# Substitutions in a helical minibinder against an endoribonuclease

The target is an endoribonuclease, or possibly one domain of it. Its site consists of helices and adjoining loops, where charged side chains lie beside nonpolar patches.

Target sequence: MNSHSLPGGAPHLRFINPTGLYDPAPNAYSHVVATAMPSRLVYVSGQGGENDKGQLAPDFGEQVRQALDNVVVALGAADAALADVAKLTVLVVDHNEARLQVWSAALRARWGMRPAPACTLIPVPRLALDGMLVEIEATALCRA

Starting sequence of the 89-residue minibinder: DEDDDDEEEERLRRRLRKMEDSLDARFAEMVRLARKIIEMIREFRENGGKGSESELDKFRFLVRELEEMMEDYEENLKEYEELERRLYR

Backbone model:
Amino acid sequence: MNSHSLPGGAPHLRFINPTGLYDPAPNAYSHVVATAMPSRLVYVSGQGGENDKGQLAPDFGEQVRQALDNVVVALGAADAALADVAKLTVLVVDHNEARLQVWSAALRARWGMRPAPACTLIPVPRLALDGMLVEIEATALCRA
Amino acid sequence: DEDDDDEEEERLRRRLRKMEDSLDARFAEMVRLARKIIEMIREFRENGGKGSESELDKFRFLVRELEEMMEDYEENLKEYEELERRLYR
């Protein structure tokens, strides 16, 4: 059955790409993430690419990498890790396919060979603050 | 057949190249994170060795992330080396 979970993910999560859908791997996401186990649910508010001093690099890729670091910090506060992330929502200012490739490469570099979470990428005209180019919201499902 | 062996060898070479590119990208990300952690240490020292509890937690969480990335990298490197040995036996 083509509904089997992809290998390498957290044991309590199933990452599934049904054969009836196109292959999402080149764009660094999974179609479905599911759990059959009782789970502790963690929501992480959207994280921008600001550093410890509130500064935003002008480069989109640098903001993406910093935003992922900020997601790690936010998850840590709730005893969660990137491996627990089931779903991402990514907001991208002035999105285009070049920015899609930058995002996908950064996510793949960060997740390694682990299956990527489910993901929705949403182009937006701007985010809350001037200079923000990306915002990443995460939902994690942790072992109870 | 030698033609079948050549085709199989070429598929293996392509897989190895893709794995190498992936490993290089992950290594670069590990280096970036390590440099960020080193900068946090430098700032901590410049502040007289004092930091808030939340700043120490951020440091702790990023160090944990780097450790997990290193373990993943090491496992994937071993897989790459095993596959490479099949090619050059």
């Amino acid at each position: 059955m083509n509904s089997h979970s992809l290998p390498g993910g957290a044991p309590h999560l199933r990452f599934i790409n049904p054969t009836g859908l196109y292959d999402p791997a080149p764009n660094a996401y999974s179609h479905v993430v599911a759990t059959a186990m009782p789970s502790r649910l963690v929501y992480v508010s959207g994280q921008g690419g600001e550093n410890d001093k509130g500064q935003l690099a002008p480069d989109f890729g640098e903001q993406v990498r910093q935003a992922l670091d900020n997601v790690v910090v936010a998850l840590g506060a709730a005893d969660a890790a990137l491996a627990d992330v089931a779903k991402l929502t990514v907001l991208v200012v002035d999105h285009n396919e070049a920015r899609l490739q930058v995002w996908s490469a950064a996510l793949r570099a960060r997740w390694g060979m682990r299956p990527a979470p489910a993901c929705t990428l949403i182009p937006v005209p701007r985010l809350a603050l001037d200079g923000m180019l990306v915002e990443i919201e995460a939902t994690a499902l942790c072992r109870a | 057949d030698e033609d079948d062996d050549d085709e199989e060898e070429e598929r293996l070479r392509r897989r190895l190249r893709k794995m190498e590119d992936s490993l290089d990208a992950r290594f670069a990300e590990m280096v970036r994170l390590a440099r960020k952690i080193i900068e946090m240490i430098r700032e901590f020292r410049e502040n007289g060795g004092k930091g808030s509890e939340s700043e120490l937690d951020k440091f702790r969480f990023l160090v944990r992330e780097l450790e997990e990335m290193m373990e993943d990298y090491e496992e994937n490197l071993k897989e790459y080396e095993e596959l490479e040995r099949r090619l050059y036996r």

The binder initially uses two helices to reach from target Asp52, across Asp69 and Val73, to Arg110 and Met113. All structures and outcomes here are computed, so rankings reflect predicted interfaces and not measured affinities. Substitutions always refer to the binder, and each variant is compared with the parent sequence, the best design at that point.

## Arg32Asp + Lys58His + Glu65Ile

With Arg32Asp + Lys58His + Glu65Ile, predicted binding is reduced, and the starting sequence is kept. In the parent, Arg32 on helix 1 forms a salt bridge with target Asp69. On helix 2, Lys58 pairs with target Asp52, and Glu65 rests against target Val72 and Leu82. The variant cannot be placed reliably, so its contacts are unknown. Removing two positive partners of the target's aspartates is a plausible cause, but no substitution can be blamed individually.

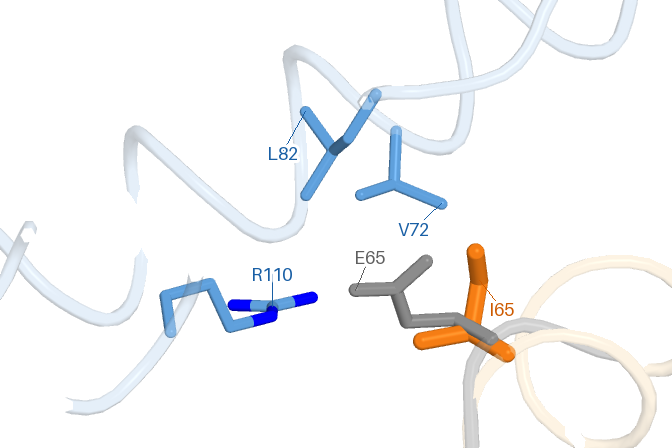
Glu65Ile is overlaid on the parent's pose near target Val72, Leu82 and Arg110, with the old side chain gray, the new one orange and target residues blue. In every panel, a dashed line is a polar contact in that particular model; some don't hold up in repeat predictions, and the text doesn't count them.

## Ser22Val

Ser22Val outperforms the parent in silico and is carried forward. Serine at this helix 1 position has no stable contact, whereas valine lies against target Arg108, Gly112 and Met113. Binder Met19 and Leu23 also reach target Met113, and Ala25 meets target Ala109, although Lys36 and Leu62 lose their packing against target Asp69. Replacing a hydroxyl with a branched nonpolar group probably helps this stretch of helix settle around the methionine.

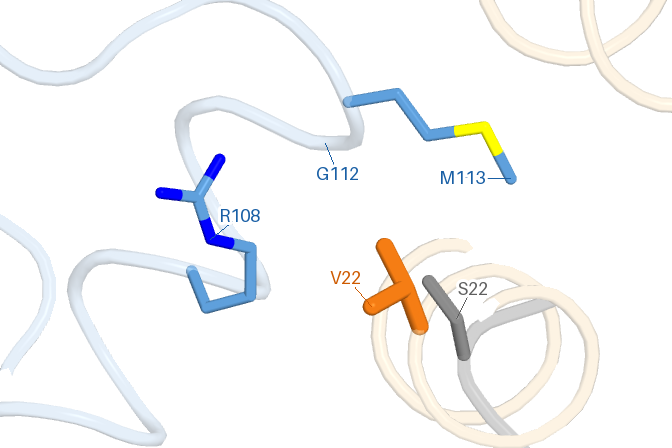
Ser22Val is shown with target Arg108, Gly112 and Met113.

## Arg64Tyr

Arg64Tyr leaves predicted binding essentially unchanged and is not retained. The helix 2 arginine donates a hydrogen bond to the backbone of target Ala80, while tyrosine finds no lasting partner. That bond therefore appears to contribute little.

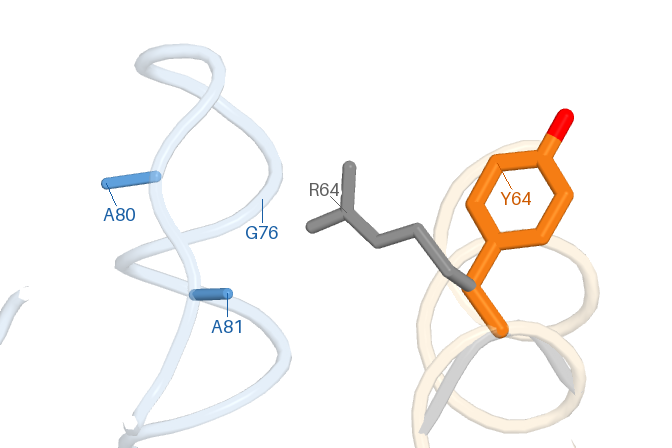
Arg64Tyr is shown with target Gly76, Ala80 and Ala81.

## Leu33Met

Leu33Met ranks about level with the parent, so leucine stays. On helix 1, leucine only grazes target Asp69, and methionine makes similarly marginal contact with target Asp69 and Arg110. Binder Lys36 regains its packing against that aspartate without evident benefit. Either nonpolar side chain seems adequate here.

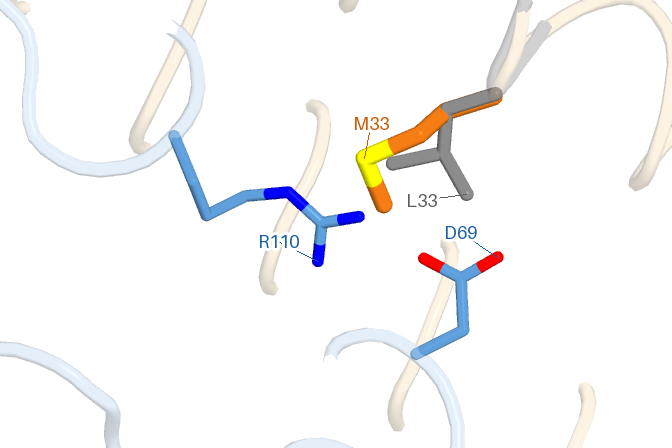
Leu33Met appears beside target Asp69 and Arg110.

## Asn76Asp

Computed binding goes up with Asn76Asp, which joins the parent sequence. Both side chains sit against target Met113 from helix 2, but the variant adds a salt bridge between binder Asp72 and target Arg114. Aspartate preserves asparagine's shape while adding negative charge, which may draw the arginine toward this part of the helix.

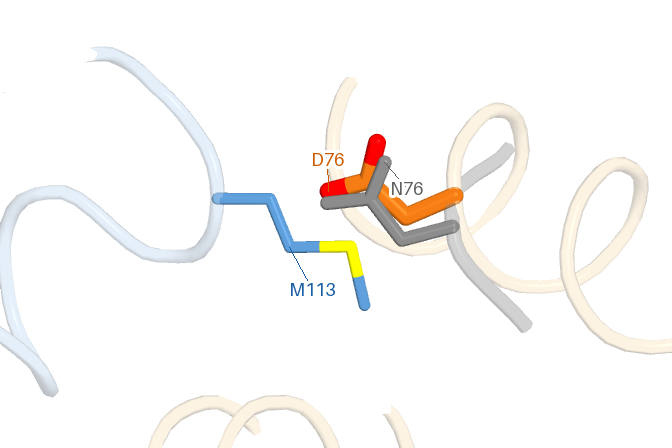
Asn76Asp is shown with target Met113.

## Asp1Gly

Asp1Gly makes no appreciable difference in silico and is dropped. Neither residue at the binder's amino terminus holds a contact with the target, consistent with the neutral result.

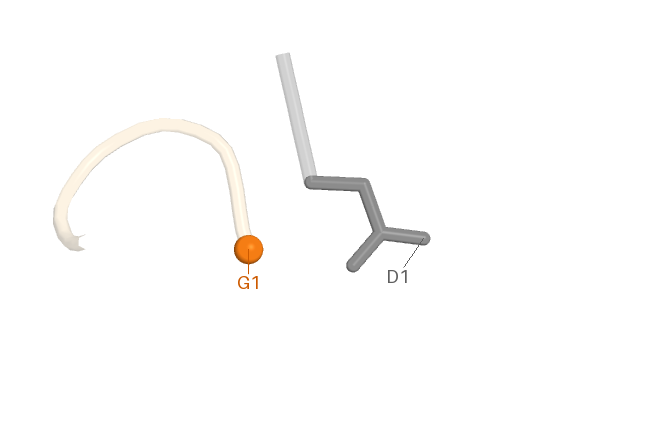
Asp1Gly is shown with no target residue close enough to draw.

## Val22Ile + Glu29Lys + Leu33Tyr

Val22Ile + Glu29Lys + Leu33Tyr is predicted to bind far more weakly and is discarded. On the parent's helix 1, Val22 meets the loop around target Met113, Glu29 forms a salt bridge with target Arg110, and Leu33 skims target Asp69. The variant has no dependable modelled position. Lysine would replace attraction to Arg110 with repulsion, and the larger isoleucine and tyrosine could crowd the interface, but these effects cannot be separated.

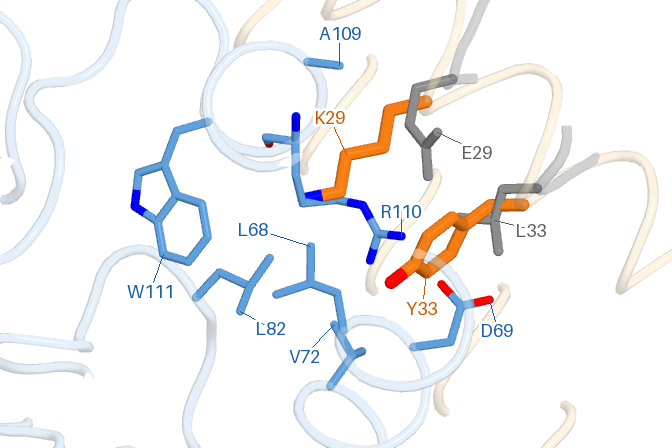
Glu29Lys and Leu33Tyr are overlaid on the parent's pose among target residues including Asp69, Val72, Ala109 and Arg110.

## Arg17Tyr + Arg26Gln + Phe61Ala

Arg17Tyr + Arg26Gln + Phe61Ala ranks higher and becomes the parent sequence. Binder position 17 has no stable contact in either form. Gln26 stays against target Gly112 but gives up arginine's hydrogen bonds to the backbone of target Ala109 and Arg110. On helix 2, Phe61 covers target Val73, Gly76 and Ala77, whereas alanine only brushes that area.

Elsewhere, binder Glu65 gains a salt bridge with target Arg110, and binder Glu75 gains one with target Arg114. Binder Asp72 also packs against Arg114, while Val22 loses target Arg108. Less positive charge may suit this arginine-rich surface, and removing the ring may let the helix reseat, though the gain belongs to the set as a whole.

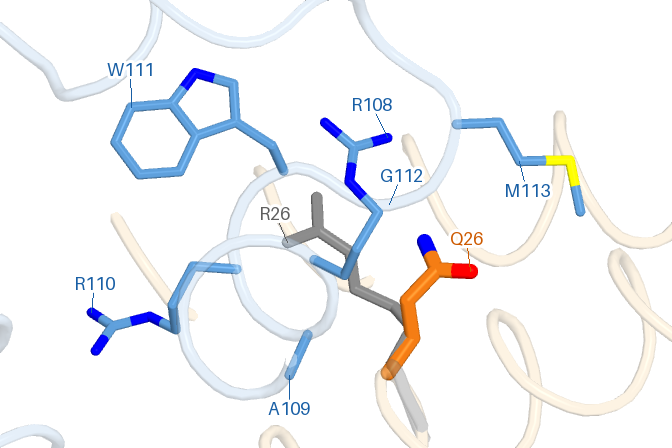
Arg26Gln is shown with the target segment from Arg108 to Met113.

## Glu53Gln

Computed binding falls sharply with Glu53Gln, and glutamate is kept. This helix 2 residue has no persistent target contact in the parent, yet the variant yields no reliable complex. The substitution removes a negative charge, but the contacts do not explain the result.

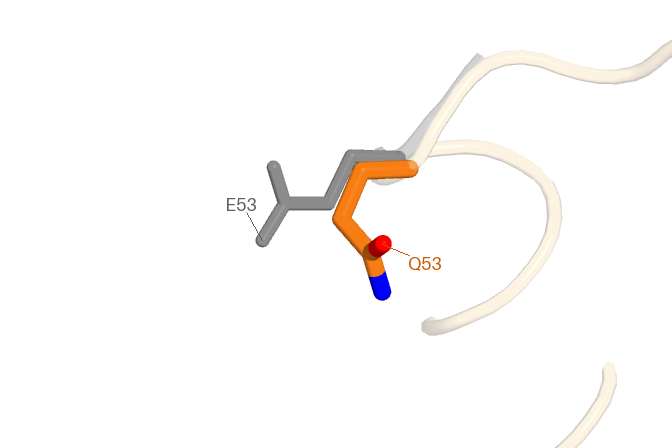
Glu53Gln is overlaid on the parent's pose, with no target residue near enough to draw.

## Ser54Ala + Lys58Arg + Asp72Asn

Ser54Ala + Lys58Arg + Asp72Asn underperforms by a wide margin in silico and is not adopted. On the parent's helix 2, Ser54 has no regular partner, Lys58 pairs with target Asp52 and touches Val73, and Asp72 holds target Arg114 through a salt bridge and a backbone hydrogen bond. The variant's placement is uncertain. Asparagine cannot supply the ionic pairing, and arginine may fit differently from lysine despite its equal charge, so either could contribute.

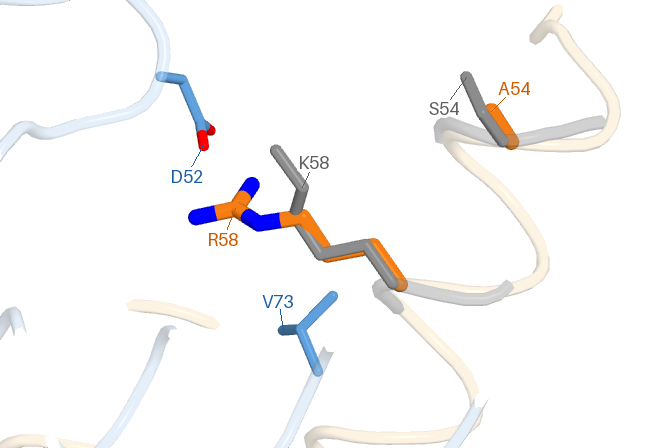
Lys58Arg and Ser54Ala are overlaid on the parent's pose with target Asp52 and Val73.

## Lys18Met + Glu67Ala + Asp72Tyr

Lys18Met + Glu67Ala + Asp72Tyr is predicted to bind more tightly, and all three substitutions are carried forward. Unlike lysine, Met18 reaches target Met113, although binder Leu23 loses that contact. Position 67 has no stable target partner before or after. Tyr72 gives up the salt bridge to target Arg114 but keeps the packing and backbone hydrogen bond, and also meets target Trp111. Broader nonpolar contact plausibly outweighs the lost charge pair, particularly as binder Glu75 still pairs with the arginine. The individual contributions remain unresolved.

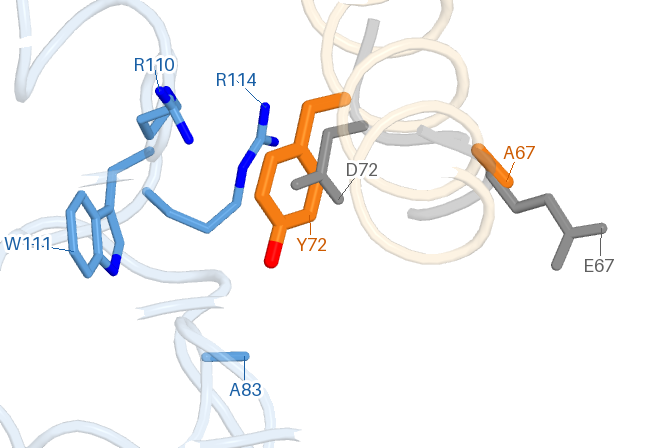
Asp72Tyr and Glu67Ala are shown with target Ala83, Arg110, Trp111 and Arg114.

## Ser52Pro

Predicted binding is about the same with Ser52Pro, which is left out. Neither residue in this binder loop engages the target. Binder Glu55 moves near the similarly charged target Asp52, apparently at little cost.

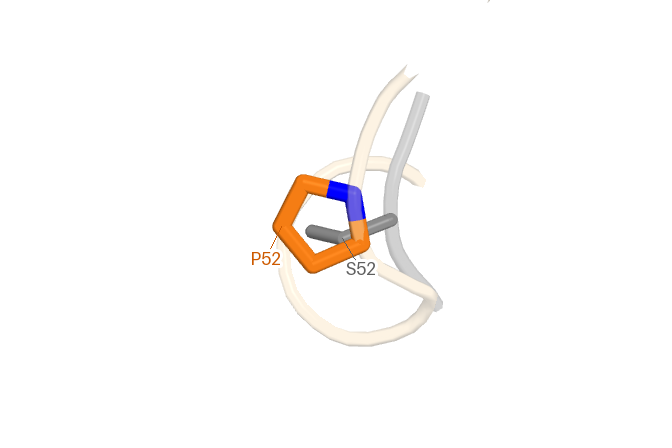
Ser52Pro is shown without target residues, none being close enough to draw.

## Arg32Val

Arg32Val ranks lower, so arginine remains. Valine still touches target Arg65 but cannot form the salt bridge with target Asp69. The variant removes arginine's proximity to the positive target Arg65 and Arg110, and binder Glu29 trades its closeness to Asp69 for a salt bridge with Arg65. Because these changes do not compensate, the original bridge to Asp69 appears valuable.

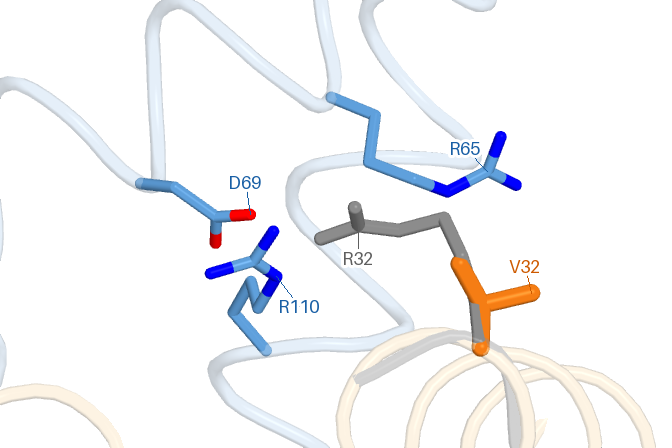
Arg32Val is shown with target Arg65, Asp69 and Arg110.

## Asp6Pro

Asp6Pro performs much like the parent in silico and is not kept. Neither residue has a lasting target contact. Proline often disrupts helices, but it is probably tolerated this near the start of helix 1.

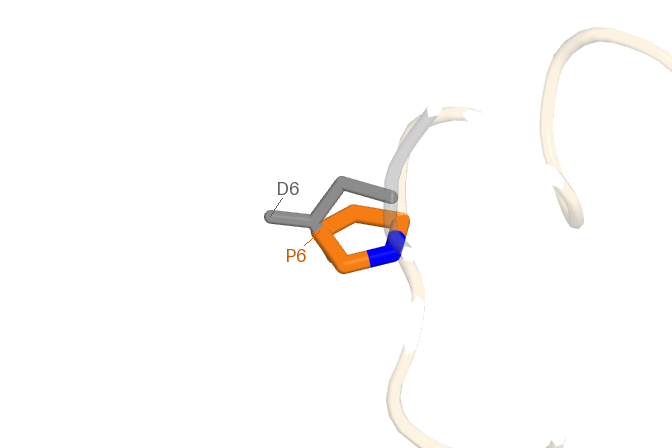
Asp6Pro appears with no target residue within drawing range.

## Leu33Asn

Leu33Asn reduces predicted binding, and the parent stands. Leucine's slight contact with target Asp69 disappears, binder Leu62 loses target Val73, and binder Met69 loses target Arg110. Since methionine is tolerated here and the polar asparagine is not, a nonpolar residue may support the way helix 2 sits on the target.

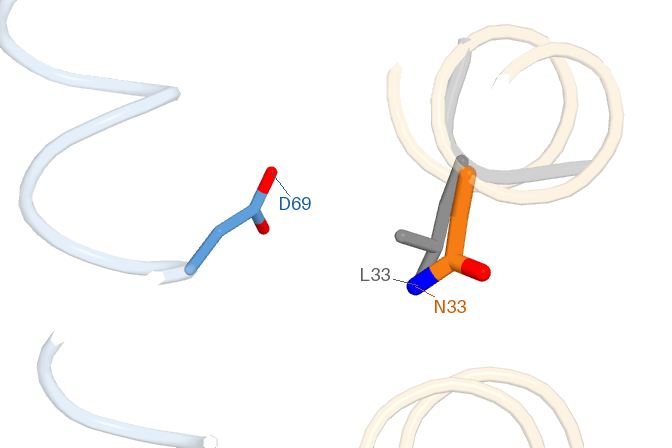
Leu33Asn is shown beside target Asp69.

## Ala25Arg + Leu33Asn + Asp76Ser

Ala25Arg + Leu33Asn + Asp76Ser ranks far lower and is set aside. Arg25 keeps alanine's contact with target Ala109 and adds Ala105, while Asn33 is marginal to the interface. In the parent, Asp76 packs against target Met113, hydrogen-bonds to its backbone and pairs with target Arg114; serine retains only a glancing contact with Met113. Binder Glu65 also loses its bridge to target Arg110, and Tyr72 loses target Trp111 and the backbone bond to Arg114. A loosened hold on this loop is a likely factor, although Leu33Asn is already unfavorable alone.

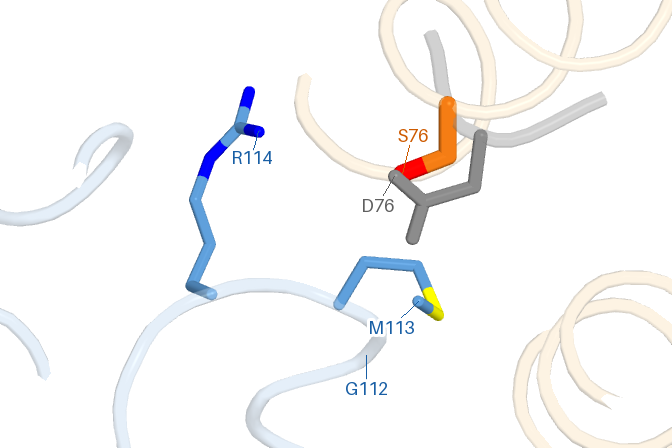
Asp76Ser is shown with target Gly112, Met113 and Arg114.

## Lys36Trp + Lys58Trp + Glu75Ile

Computed binding goes down steeply with Lys36Trp + Lys58Trp + Glu75Ile, and none is retained. The original residues form salt bridges with target Asp69, Asp52 and Arg114, respectively, and Lys36 also hydrogen-bonds to target Gln66. All these bonds vanish. Trp36 instead lies against target Asp52 and Asp69, Trp58 meets target Asp52, Asn70 and Val73, and Ile75 has no stable partner. Covering carboxylates with large rings while removing their countercharges is probably costly, though the substitutions are not tested separately.

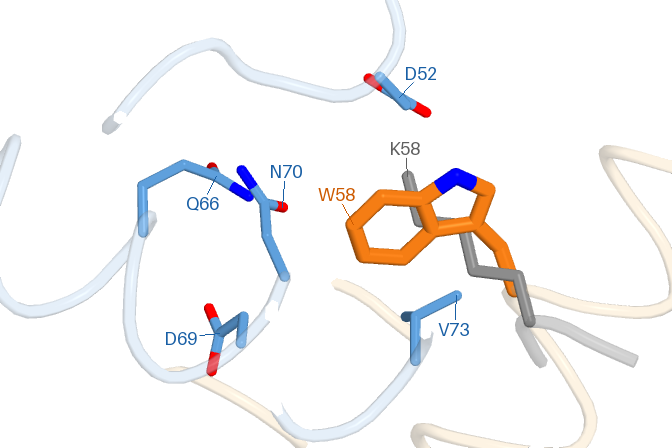
Lys58Trp is shown with target Asp52, Gln66, Asp69, Asn70 and Val73.

## Glu75Asp

Glu75Asp leaves the ranking about unchanged, and glutamate stays. The shorter acid preserves the salt bridge to target Arg114. Binder Tyr72 loses its backbone bond to that arginine, while binder Glu43 no longer sits near the like charge of target Asp52. Either acid seems to serve at this position.

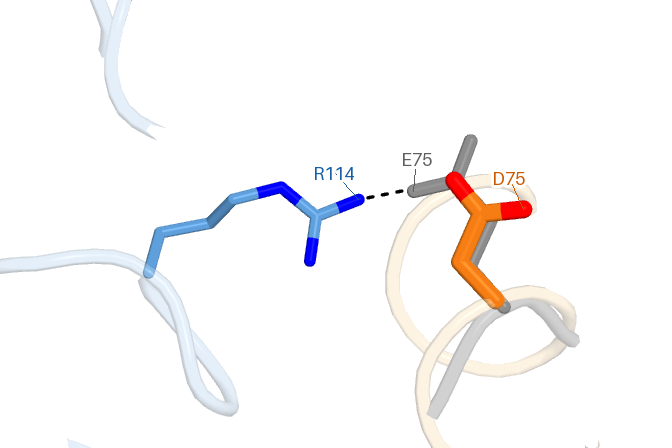
Glu75Asp is shown with target Arg114.

## The final sequence and the target's preferences

The best design combines Arg17Tyr + Lys18Met + Ser22Val + Arg26Gln + Phe61Ala + Glu67Ala + Asp72Tyr + Asn76Asp. It ranks far above the starting sequence, and its interface is predicted with confidence.

Final sequence: DEDDDDEEEERLRRRLYMMEDVLDAQFAEMVRLARKIIEMIREFRENGGKGSESELDKFRALVRELAEMMEYYEEDLKEYEELERRLYR

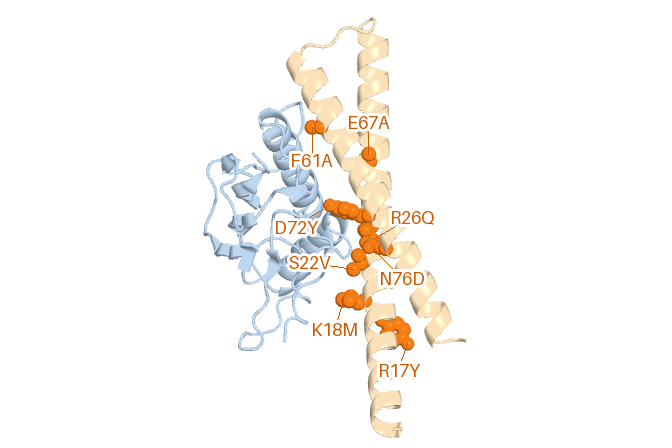
The final complex is shown with the target pale blue, the binder pale orange and side chains that differ from the start as orange spheres.

The predictions favor nonpolar contact around target Met113, supplied by binder Met18, Met19 and Val22, with the valine supported by a single substitution. On helix 2, they favor aspartate at binder position 76 and accept either acid at 75, both facing target Arg114. Tyrosine at 72 lies against target Trp111 and Arg114, although it, like Gln26 and Ala61, is supported only in combination.

Across the rest of the site, the predictions favor complementary charges: binder Glu29 and Glu65 for target Arg110, binder Arg32 and Lys36 for target Asp69, and binder Lys58 for target Asp52. They also favor leucine or methionine at binder position 33 and, for reasons the contacts do not reveal, glutamate at 53. They disfavor valine at 32, asparagine at 33, and combinations that reverse these charge pairs or replace them with bulky nonpolar side chains.